# Mutational analysis of a minibinder against a DUF2913 family protein

A histidine, the only one in the target chain, sits among hydrophobic neighbours on a helix of the site examined here. The target was a DUF2913 family protein from Yersiniaceae, possibly a single domain of it, and the binder was a 63-residue minibinder. Every structure and binding outcome reported here was computed, not measured.

Target sequence: MSRYPTYQNIDVKLKSHLAYVRRSCSGDIRQQSDLFRLTYTLESLKTLGWRNELVTPAEWDSGAFDGVGPAVYVIKAALQSAFTNQGRLITPLAFKVAGDTQTVVEALTINNLTANGSGNIVTLKPQP

Starting binder sequence: MTIRERWKKIMLEVVEVKRLFLERFGIDLENLNISVSFDSLEEKLKEAKKELKKLEKEKKAKQ

Structure prediction before any mutation:
Amino acid sequence: MSRYPTYQNIDVKLKSHLAYVRRSCSGDIRQQSDLFRLTYTLESLKTLGWRNELVTPAEWDSGAFDGVGPAVYVIKAALQSAFTNQGRLITPLAFKVAGDTQTVVEALTINNLTANGSGNIVTLKPQP
Amino acid sequence: MTIRERWKKIMLEVVEVKRLFLERFGIDLENLNISVSFDSLEEKLKEAKKELKKLEKEKKAKQ
């Protein structure tokens, strides 16, 4: 029975979300959500000296990413709209790469994400 | 601490903070868990916890 009549689905929703989070942290990387695998990949690249940044569309269009060291950039709004609340990727998500794009593609692919590189853009694609 | 262990810690905190906002104020923090780094997620959590305390104080002041 729900504790809050107006919010009776909240208790079920929160329990489901908690169970999901616990499963996503405990199992084989291949069984984790797309969001977990993306975050894991970016944190792994960070240990190799990569930076990752959220940018605006204006910053993305400006091309002002000539920083020292390798980096990955993504539009904040695109990141937020690309995932469900459970962390499943539902639209393609583009990253601008300052540095070796193949390193980024390989890192994503090792963690079972589907990614393509073209020029300095790496695009993460939803899996069927 | 490993990346996996840090992820677990952060995401459990995300779930708890989302729970408190929903249960106490009916506010759904839909995008709290979406970021590109653990440091960014932890800063979002810190900010959310400050806002939670502010809202709780305002609620008590009206009682």
């Amino acid at each position: 029975m729900s504790r809050y009549p107006t919010y009776q689905n909240i208790d079920v929703k929160l329990k489901s979300h908690l169970a999901y989070v616990r499963r996503s942290c405990s199992g084989d990387i291949r069984q984790q959500s797309d969001l977990f695998r993306l975050t894991y990949t970016l944190e792994s690249l960070k240990t190799l000296g990569w930076r990752n940044e959220l940018v605006t569309p204006a910053e993305w269009d400006s091309g002002a990413f000539d920083g020292v060291g390798p980096a990955v950039y993504v539009i904040k709004a695109a990141l937020q709209s690309a995932f469900t609340n459970q962390g499943r990727l539902i639209t393609p998500l583009a990253f601008k790469v300052a540095g070796d794009t193949q390193t980024v593609v390989e890192a994503l692919t090792i963690n079972n994400l589907t990614a393509n590189g073209s020029g300095n853009i790496v695009t993460l694609k939803p899996q069927p | 601490m490993t990346i996996r262990e840090r992820w677990k810690k952060i995401m459990l905190e995300v779930v708890e903070v989302k729970r408190l906002f929903l249960e106490r104020f009916g506010i759904d923090l839909e995008n709290l868990n979406i970021s590109v780094s653990f440091d960014s997620l932890e800063e979002k959590l810190k900010e959310a916890k400050k806002e939670l305390k502010k809202l709780e104080k305002e609620k008590k002041a009206k009682q």

All mutations were in the binder. The starting design, which had no reliable bound pose, served as the first lead.

Variant 1. With p.Val15Ala + p.Glu23Ser + p.Asp39Val, predicted binding was weaker. The mutations shortened two side chains in the binder's first helix and removed a charge from its second. Neither design docked convincingly, so contacts could not explain the difference.

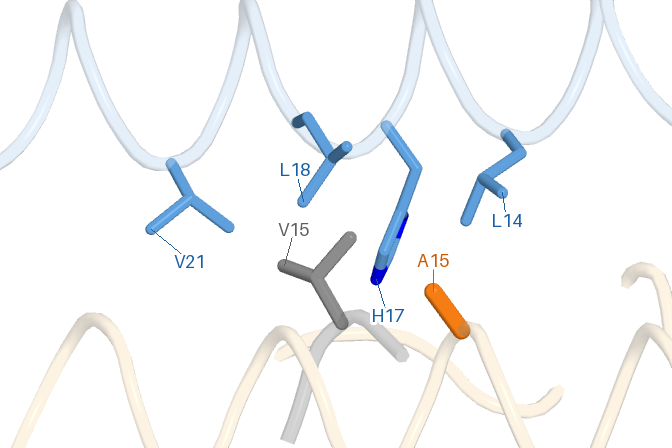
Binder p.Val15Ala with target Leu14, His17, Leu18 and Val21; in the close-ups, old side chains are gray, new ones orange and target residues blue. Throughout, dashed lines are the polar contacts of just the one model drawn; some don't hold up in repeat predictions, and the text doesn't count them.

Variant 2. The combination p.Ile3Val + p.Leu12Glu + p.Glu30Met also weakened predicted binding. It reduced the hydrophobic character of the first helix and put a nonpolar residue in the connecting loop. Again there was no dependable pose to interpret.

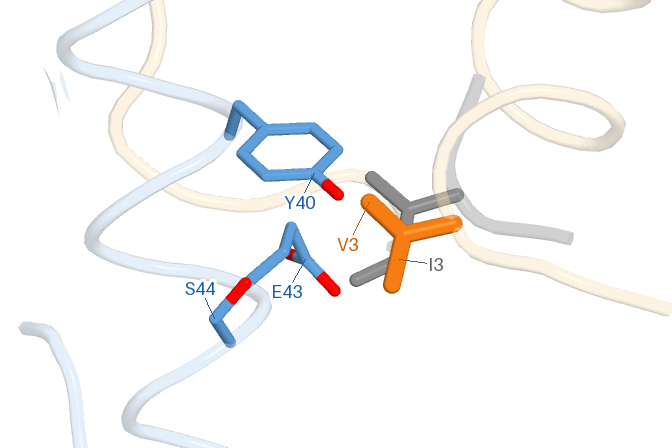
Binder p.Ile3Val with target Tyr40, Glu43 and Ser44.

Variant 3. After p.Ile3Glu + p.Trp7Phe, predicted binding was again weaker. An acid and a smaller ring replaced two hydrophobic side chains early in the first helix. The binder's placement remained uncertain, and the starting design stayed the lead.

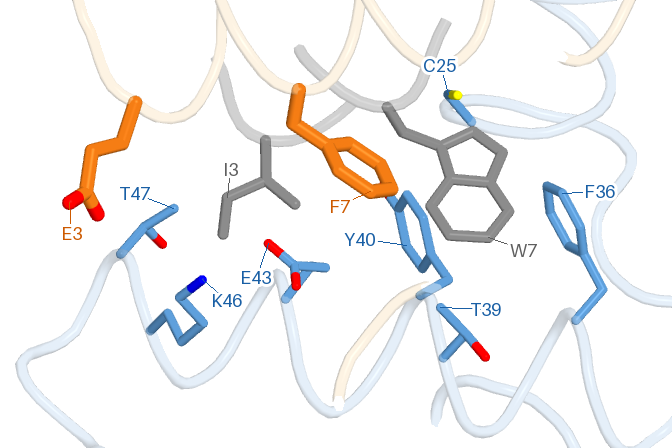
Binder p.Ile3Glu + p.Trp7Phe with target residues including Cys25, Phe36, Tyr40 and Glu43.

Variant 4. Introducing p.Asn33His + p.Asp39Gln gave stronger predicted binding, and this variant became the current lead. A defined pose emerged, in which binder His33, in the loop, lay against target His17 and Asn85 and hydrogen-bonded to the Asn85 backbone. Gln39, in the second helix, found no consistent partner. Histidine offers both a flat ring and polar nitrogens, making it the likelier contributor, although the mutations were not tested separately.

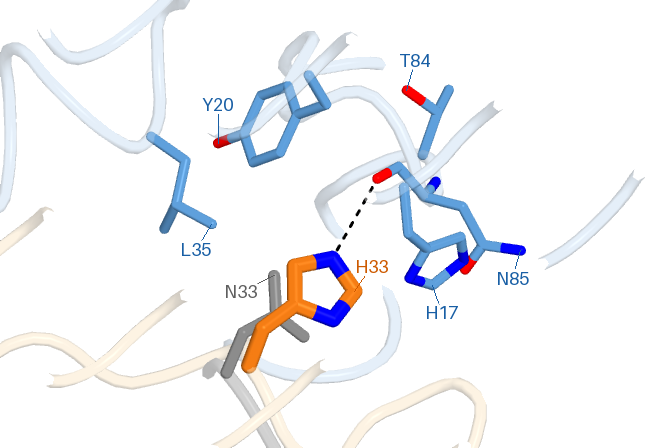
Binder p.Asn33His with target His17, Tyr20, Leu35, Thr84 and Asn85.

Variant 5. Predicted binding was much weaker with p.Phe25Ile + p.Ile34Ala. In the current lead, binder Phe25 in the first helix only grazed target Tyr4, whereas Ile34 in the loop rested on target Leu79 and Phe83. The variant had no reliable pose. Alanine may have been too small for that hydrophobic patch, though an effect of Phe25 on the binder's fold could not be excluded.

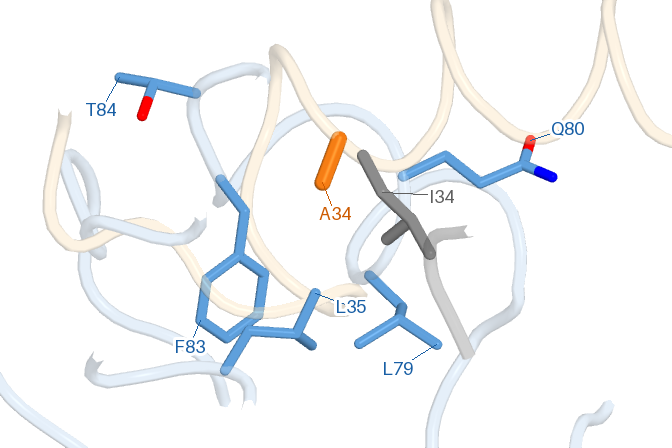
Binder p.Ile34Ala, laid onto the earlier design's pose, with target residues including Leu79, Gln80 and Phe83.

Variant 6. The pair p.Phe38Leu + p.Ser40Asp made predicted binding much stronger and was carried forward. Both positions lay in the second helix. Leu38 kept the packing and backbone hydrogen bond that phenylalanine had made with target Glu43, but left target Thr39. Ser40 had only brushed target Leu54, whereas Asp40 packed against it and formed a salt bridge with target Lys76. Binder Ile34 gained packing and a backbone hydrogen bond with target Gln80, and binder Trp7 shifted from target Thr39 to Val21, losing its hydrogen bond to Ser24. The new charge pair and the reseating may both have helped.

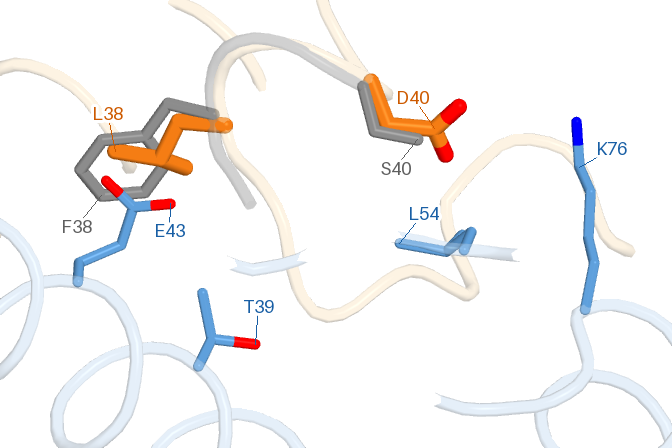
Binder p.Phe38Leu + p.Ser40Asp with target Thr39, Glu43, Leu54 and Lys76.

Variant 7. For p.Arg4Lys + p.Leu38Tyr, predicted binding was far weaker. Binder Arg4, in the first helix, had hydrogen-bonded to the backbone of target Ser24, Ser26 and Gly27 while packing on nearby residues. Lys4 merely lay against target Tyr40, plausibly because it lacked arginine's broad fan of hydrogen-bond donors. Tyr38 restored the contact with target Thr39, and two of the previous variant's gains disappeared: Trp7 left target Val21, and Ile34 lost its bond to target Gln80.

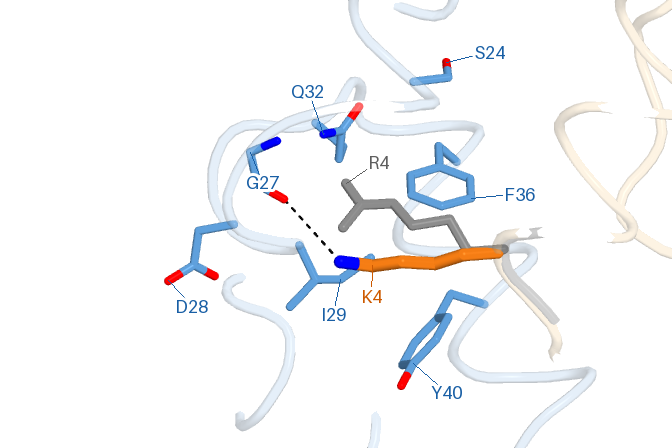
Binder p.Arg4Lys with target residues including Ser24, Gly27, Phe36 and Tyr40.

Variant 8. The loop mutations p.Asn31Leu + p.His33Gln left predicted binding much weaker. Binder Asn31 had made only glancing contact with target Gln80 and Asn85, while His33 had been seated against target His17 and Asn85. No dependable pose remained. This fitted a role for the histidine ring, although leucine beside polar residues may also have been unfavourable.

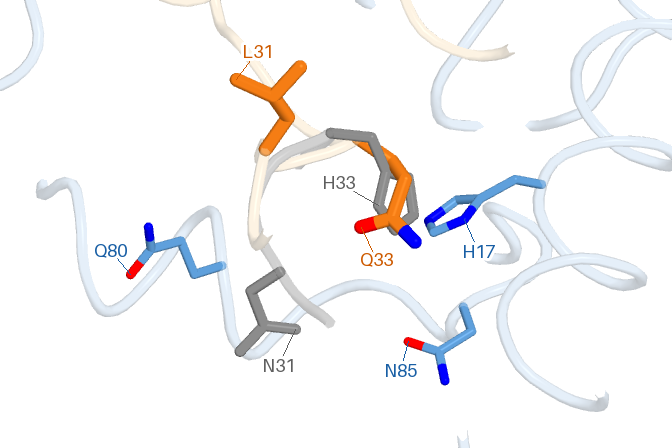
Binder p.Asn31Leu + p.His33Gln with target His17, Gln80 and Asn85.

Variant 9. With p.Val36Phe + p.Leu38Arg, predicted binding became far weaker. Binder Val36, in the loop, had packed on target Leu38, Leu42 and Leu79 and made a backbone hydrogen bond to target Asn52. Phenylalanine reached further, including to target Leu54 and Val74, but lost that bond. Arg38 held no stable contact, even with acidic target Glu43 nearby. Binder Arg6 gained a salt bridge to Glu43, while Ile3, Arg4 and Trp7 each lost some packing. The added bulk may have displaced the binder.

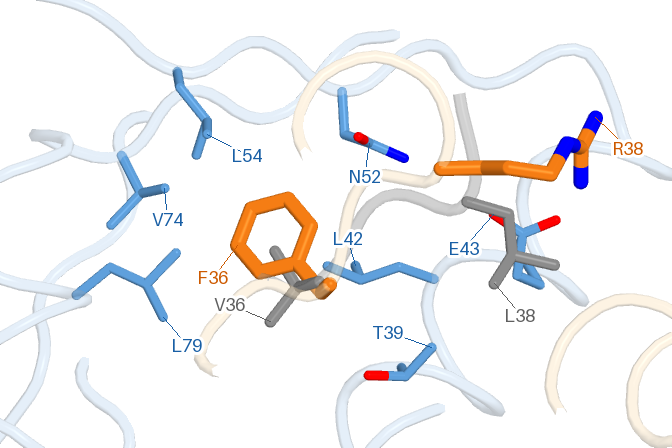
Binder p.Val36Phe + p.Leu38Arg with target residues including Leu42, Glu43, Asn52 and Leu79.

Variant 10. Much weaker predicted binding followed p.Leu22Phe + p.Leu38Val. In the first helix, Phe22 kept leucine's contact with target Ile10 but exchanged target Leu14 for Tyr7. Val38 preserved the contacts with target Glu43. The binder loop, however, lost its backbone hydrogen bonds to target Gln80 and Asn52, suggesting that one or both new shapes disturbed its seating.

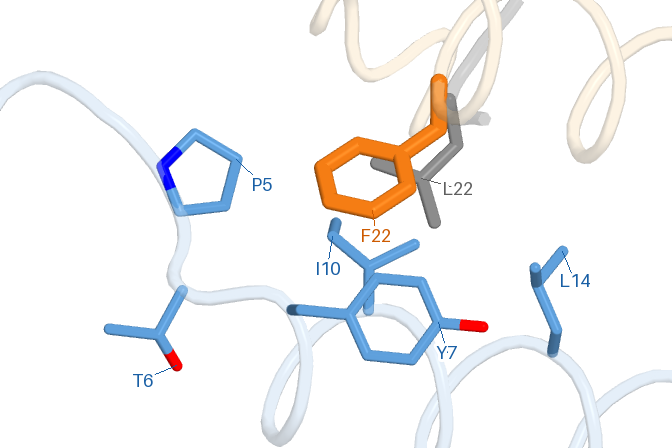
Binder p.Leu22Phe with target residues including Tyr7, Ile10 and Leu14.

Variant 11. Under p.Met11Ile + p.Leu22Met, both in the first helix, predicted binding was far weaker. Ile11 touched target Val21 as methionine had, and Met22 kept target Ile10 but not Leu14. Further away, binder Arg4 lost its hydrogen bonds to the backbone of target Ser24 and Ser26. The helix may have shifted, but these changes did not clearly account for so large a drop.

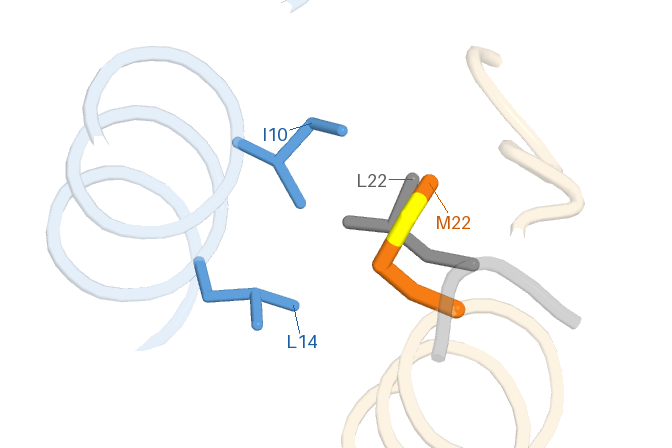
Binder p.Leu22Met with target Ile10 and Leu14.

Variant 12. The mutations p.His33Trp + p.Leu38Met greatly weakened predicted binding. Trp33 kept none of histidine's contacts with target His17 and Asn85, perhaps because its double ring was too large. Met38 retained the contacts with target Glu43. Elsewhere, binder Asp40 lost its salt bridge to target Lys76, and binder Lys44 came near that same positive charge.

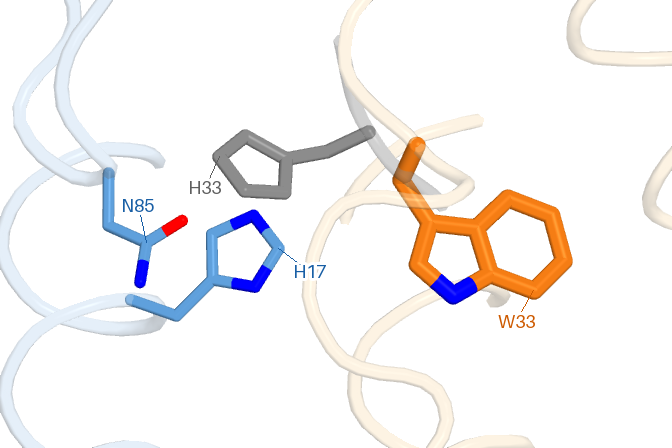
Binder p.His33Trp with target His17 and Asn85.

Variant 13. Predicted binding was stronger with p.Ser35Asn + p.Ser37Asn + p.Gln39Asp, which became the current lead. In the loop, Asn35 gave up a backbone hydrogen bond to target Thr39, but Asn37 replaced serine's faint contacts with hydrogen bonds to target Lys46 and to the side chain and backbone of Asn52. Asp39, the starting residue restored, formed a salt bridge with Lys46, which glutamine had scarcely reached. These polar pairings apparently outweighed the loss of backbone bonds from binder Ile34 and Val36 and of Asp40's packing on target Leu54.

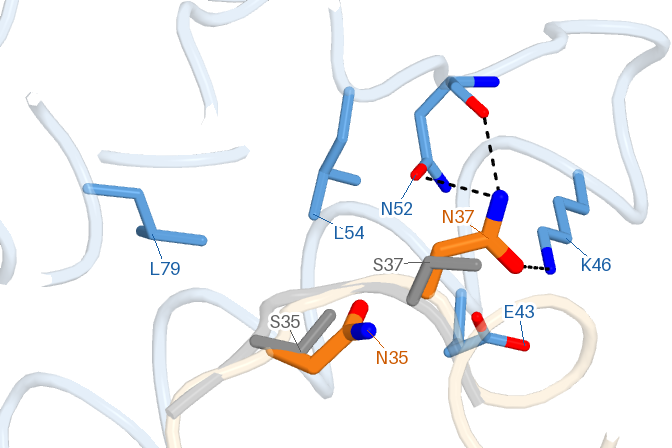
Binder p.Ser35Asn + p.Ser37Asn with target Glu43, Lys46, Asn52, Leu54 and Leu79.

Variant 14. After p.Lys18Arg + p.Asn31Arg + p.Asn37Arg, predicted binding was much weaker. Arg18, in the first helix, kept lysine's hydrogen bond to target His17 but not its packing. In the loop, Arg31 traded packing on target Gln80 for hydrogen bonds to Asn85 and the backbone of Gln80 and Phe83. Arg37 held target Asn52 but lost the bond to Lys46. Arginine cannot accept a hydrogen bond from lysine and would repel it, which may have contributed.

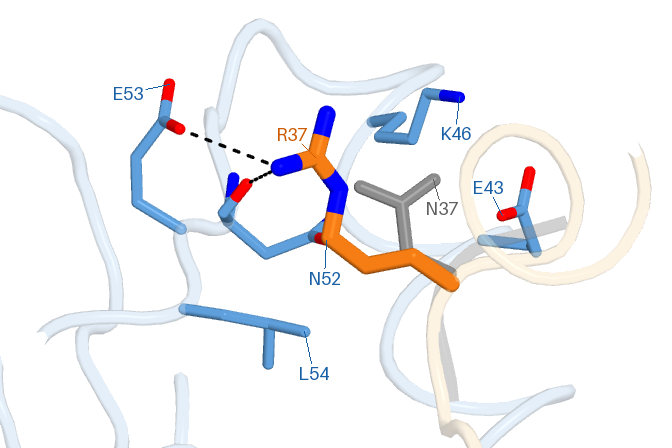
Binder p.Asn37Arg with target residues including Glu43, Lys46 and Asn52.

Variant 15. With p.Trp7Tyr + p.Leu22Ala + p.Glu30Asp, predicted binding was essentially unchanged, and the current lead was kept. Tyr7 lost tryptophan's contacts with target Val21 and Cys25 but added a hydrogen bond to Tyr20 and packing on Thr39. In the loop, Asp30 exchanged contacts with target Asn85 for a salt bridge to Lys13. Gains and losses may have cancelled. Ala22 touched only target Ile10, so losing Leu14 was probably not enough to explain variants 10 and 11.

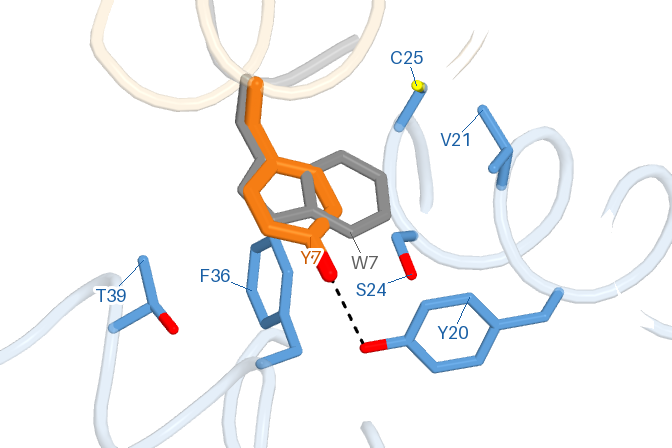
Binder p.Trp7Tyr with target Tyr20, Val21, Ser24, Cys25, Phe36 and Thr39.

Variant 16. The pair p.Lys8Asn + p.Asn31Gln made little difference to predicted binding and was not retained. Asn8, in the first helix, touched target Cys25 as lysine had. The longer Gln31 still packed on target Gln80 and added a hydrogen bond to its backbone, while binder Ile34 lost contact with target Leu35. Both positions appeared tolerant of these polar replacements.

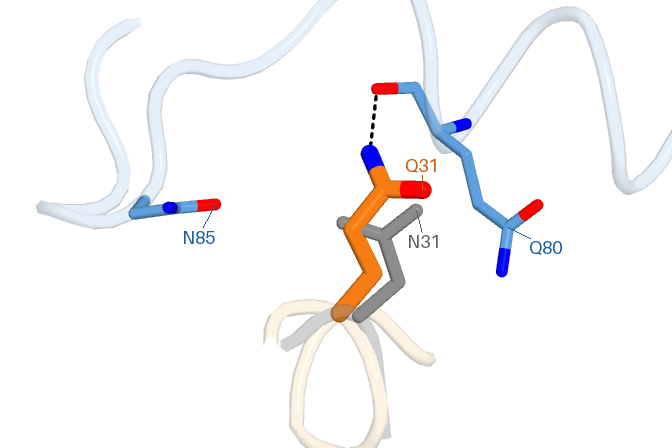
Binder p.Asn31Gln with target Gln80 and Asn85.

The best design overall was variant 13, with a confidently modelled interface and far stronger predicted binding than the start. Its net changes were p.Asn33His + p.Ser35Asn + p.Ser37Asn + p.Phe38Leu + p.Ser40Asp.

Final binder sequence: MTIRERWKKIMLEVVEVKRLFLERFGIDLENLHINVNLDDLEEKLKEAKKELKKLEKEKKAKQ

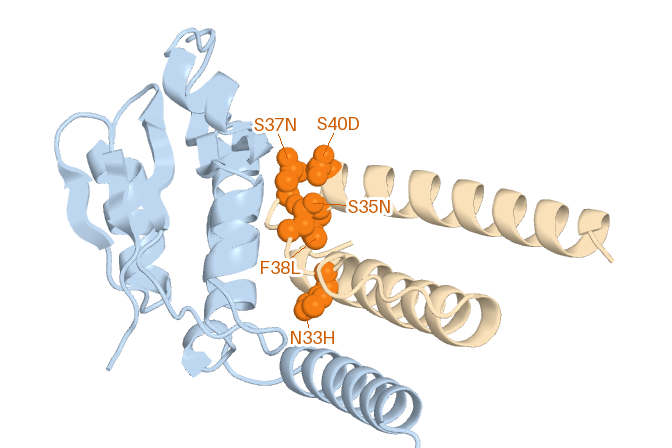
The whole final complex, with the target pale blue, the binder pale orange and side chains that differ from the start as orange spheres.

Because mutations always came in groups, the preferences of this target remained inferences. Along the binder's first helix, the predictions favoured arginine at position 4 to reach the backbone around target Gly27, and an aromatic ring at 7 against target Tyr20 and Phe36. In the loop, they favoured histidine at 33 beside target His17 and Asn85, aliphatic side chains at 34 and 36 on the hydrophobic surface around target Leu79, and asparagine at 37 between target Lys46 and Asn52. In the second helix, they favoured leucine at 38 against target Glu43 and aspartate at 39 facing Lys46. Aspartate at 40 accompanied a large gain, although its salt bridge to target Lys76 was not among the final contacts.

The predictions argued against shrinking binder Ile34, enlarging His33 or Val36, replacing Leu38, or adding positive charge near target Lys46 and Lys76. Extra contacts at one position were not enough when the rest of the modelled interface loosened.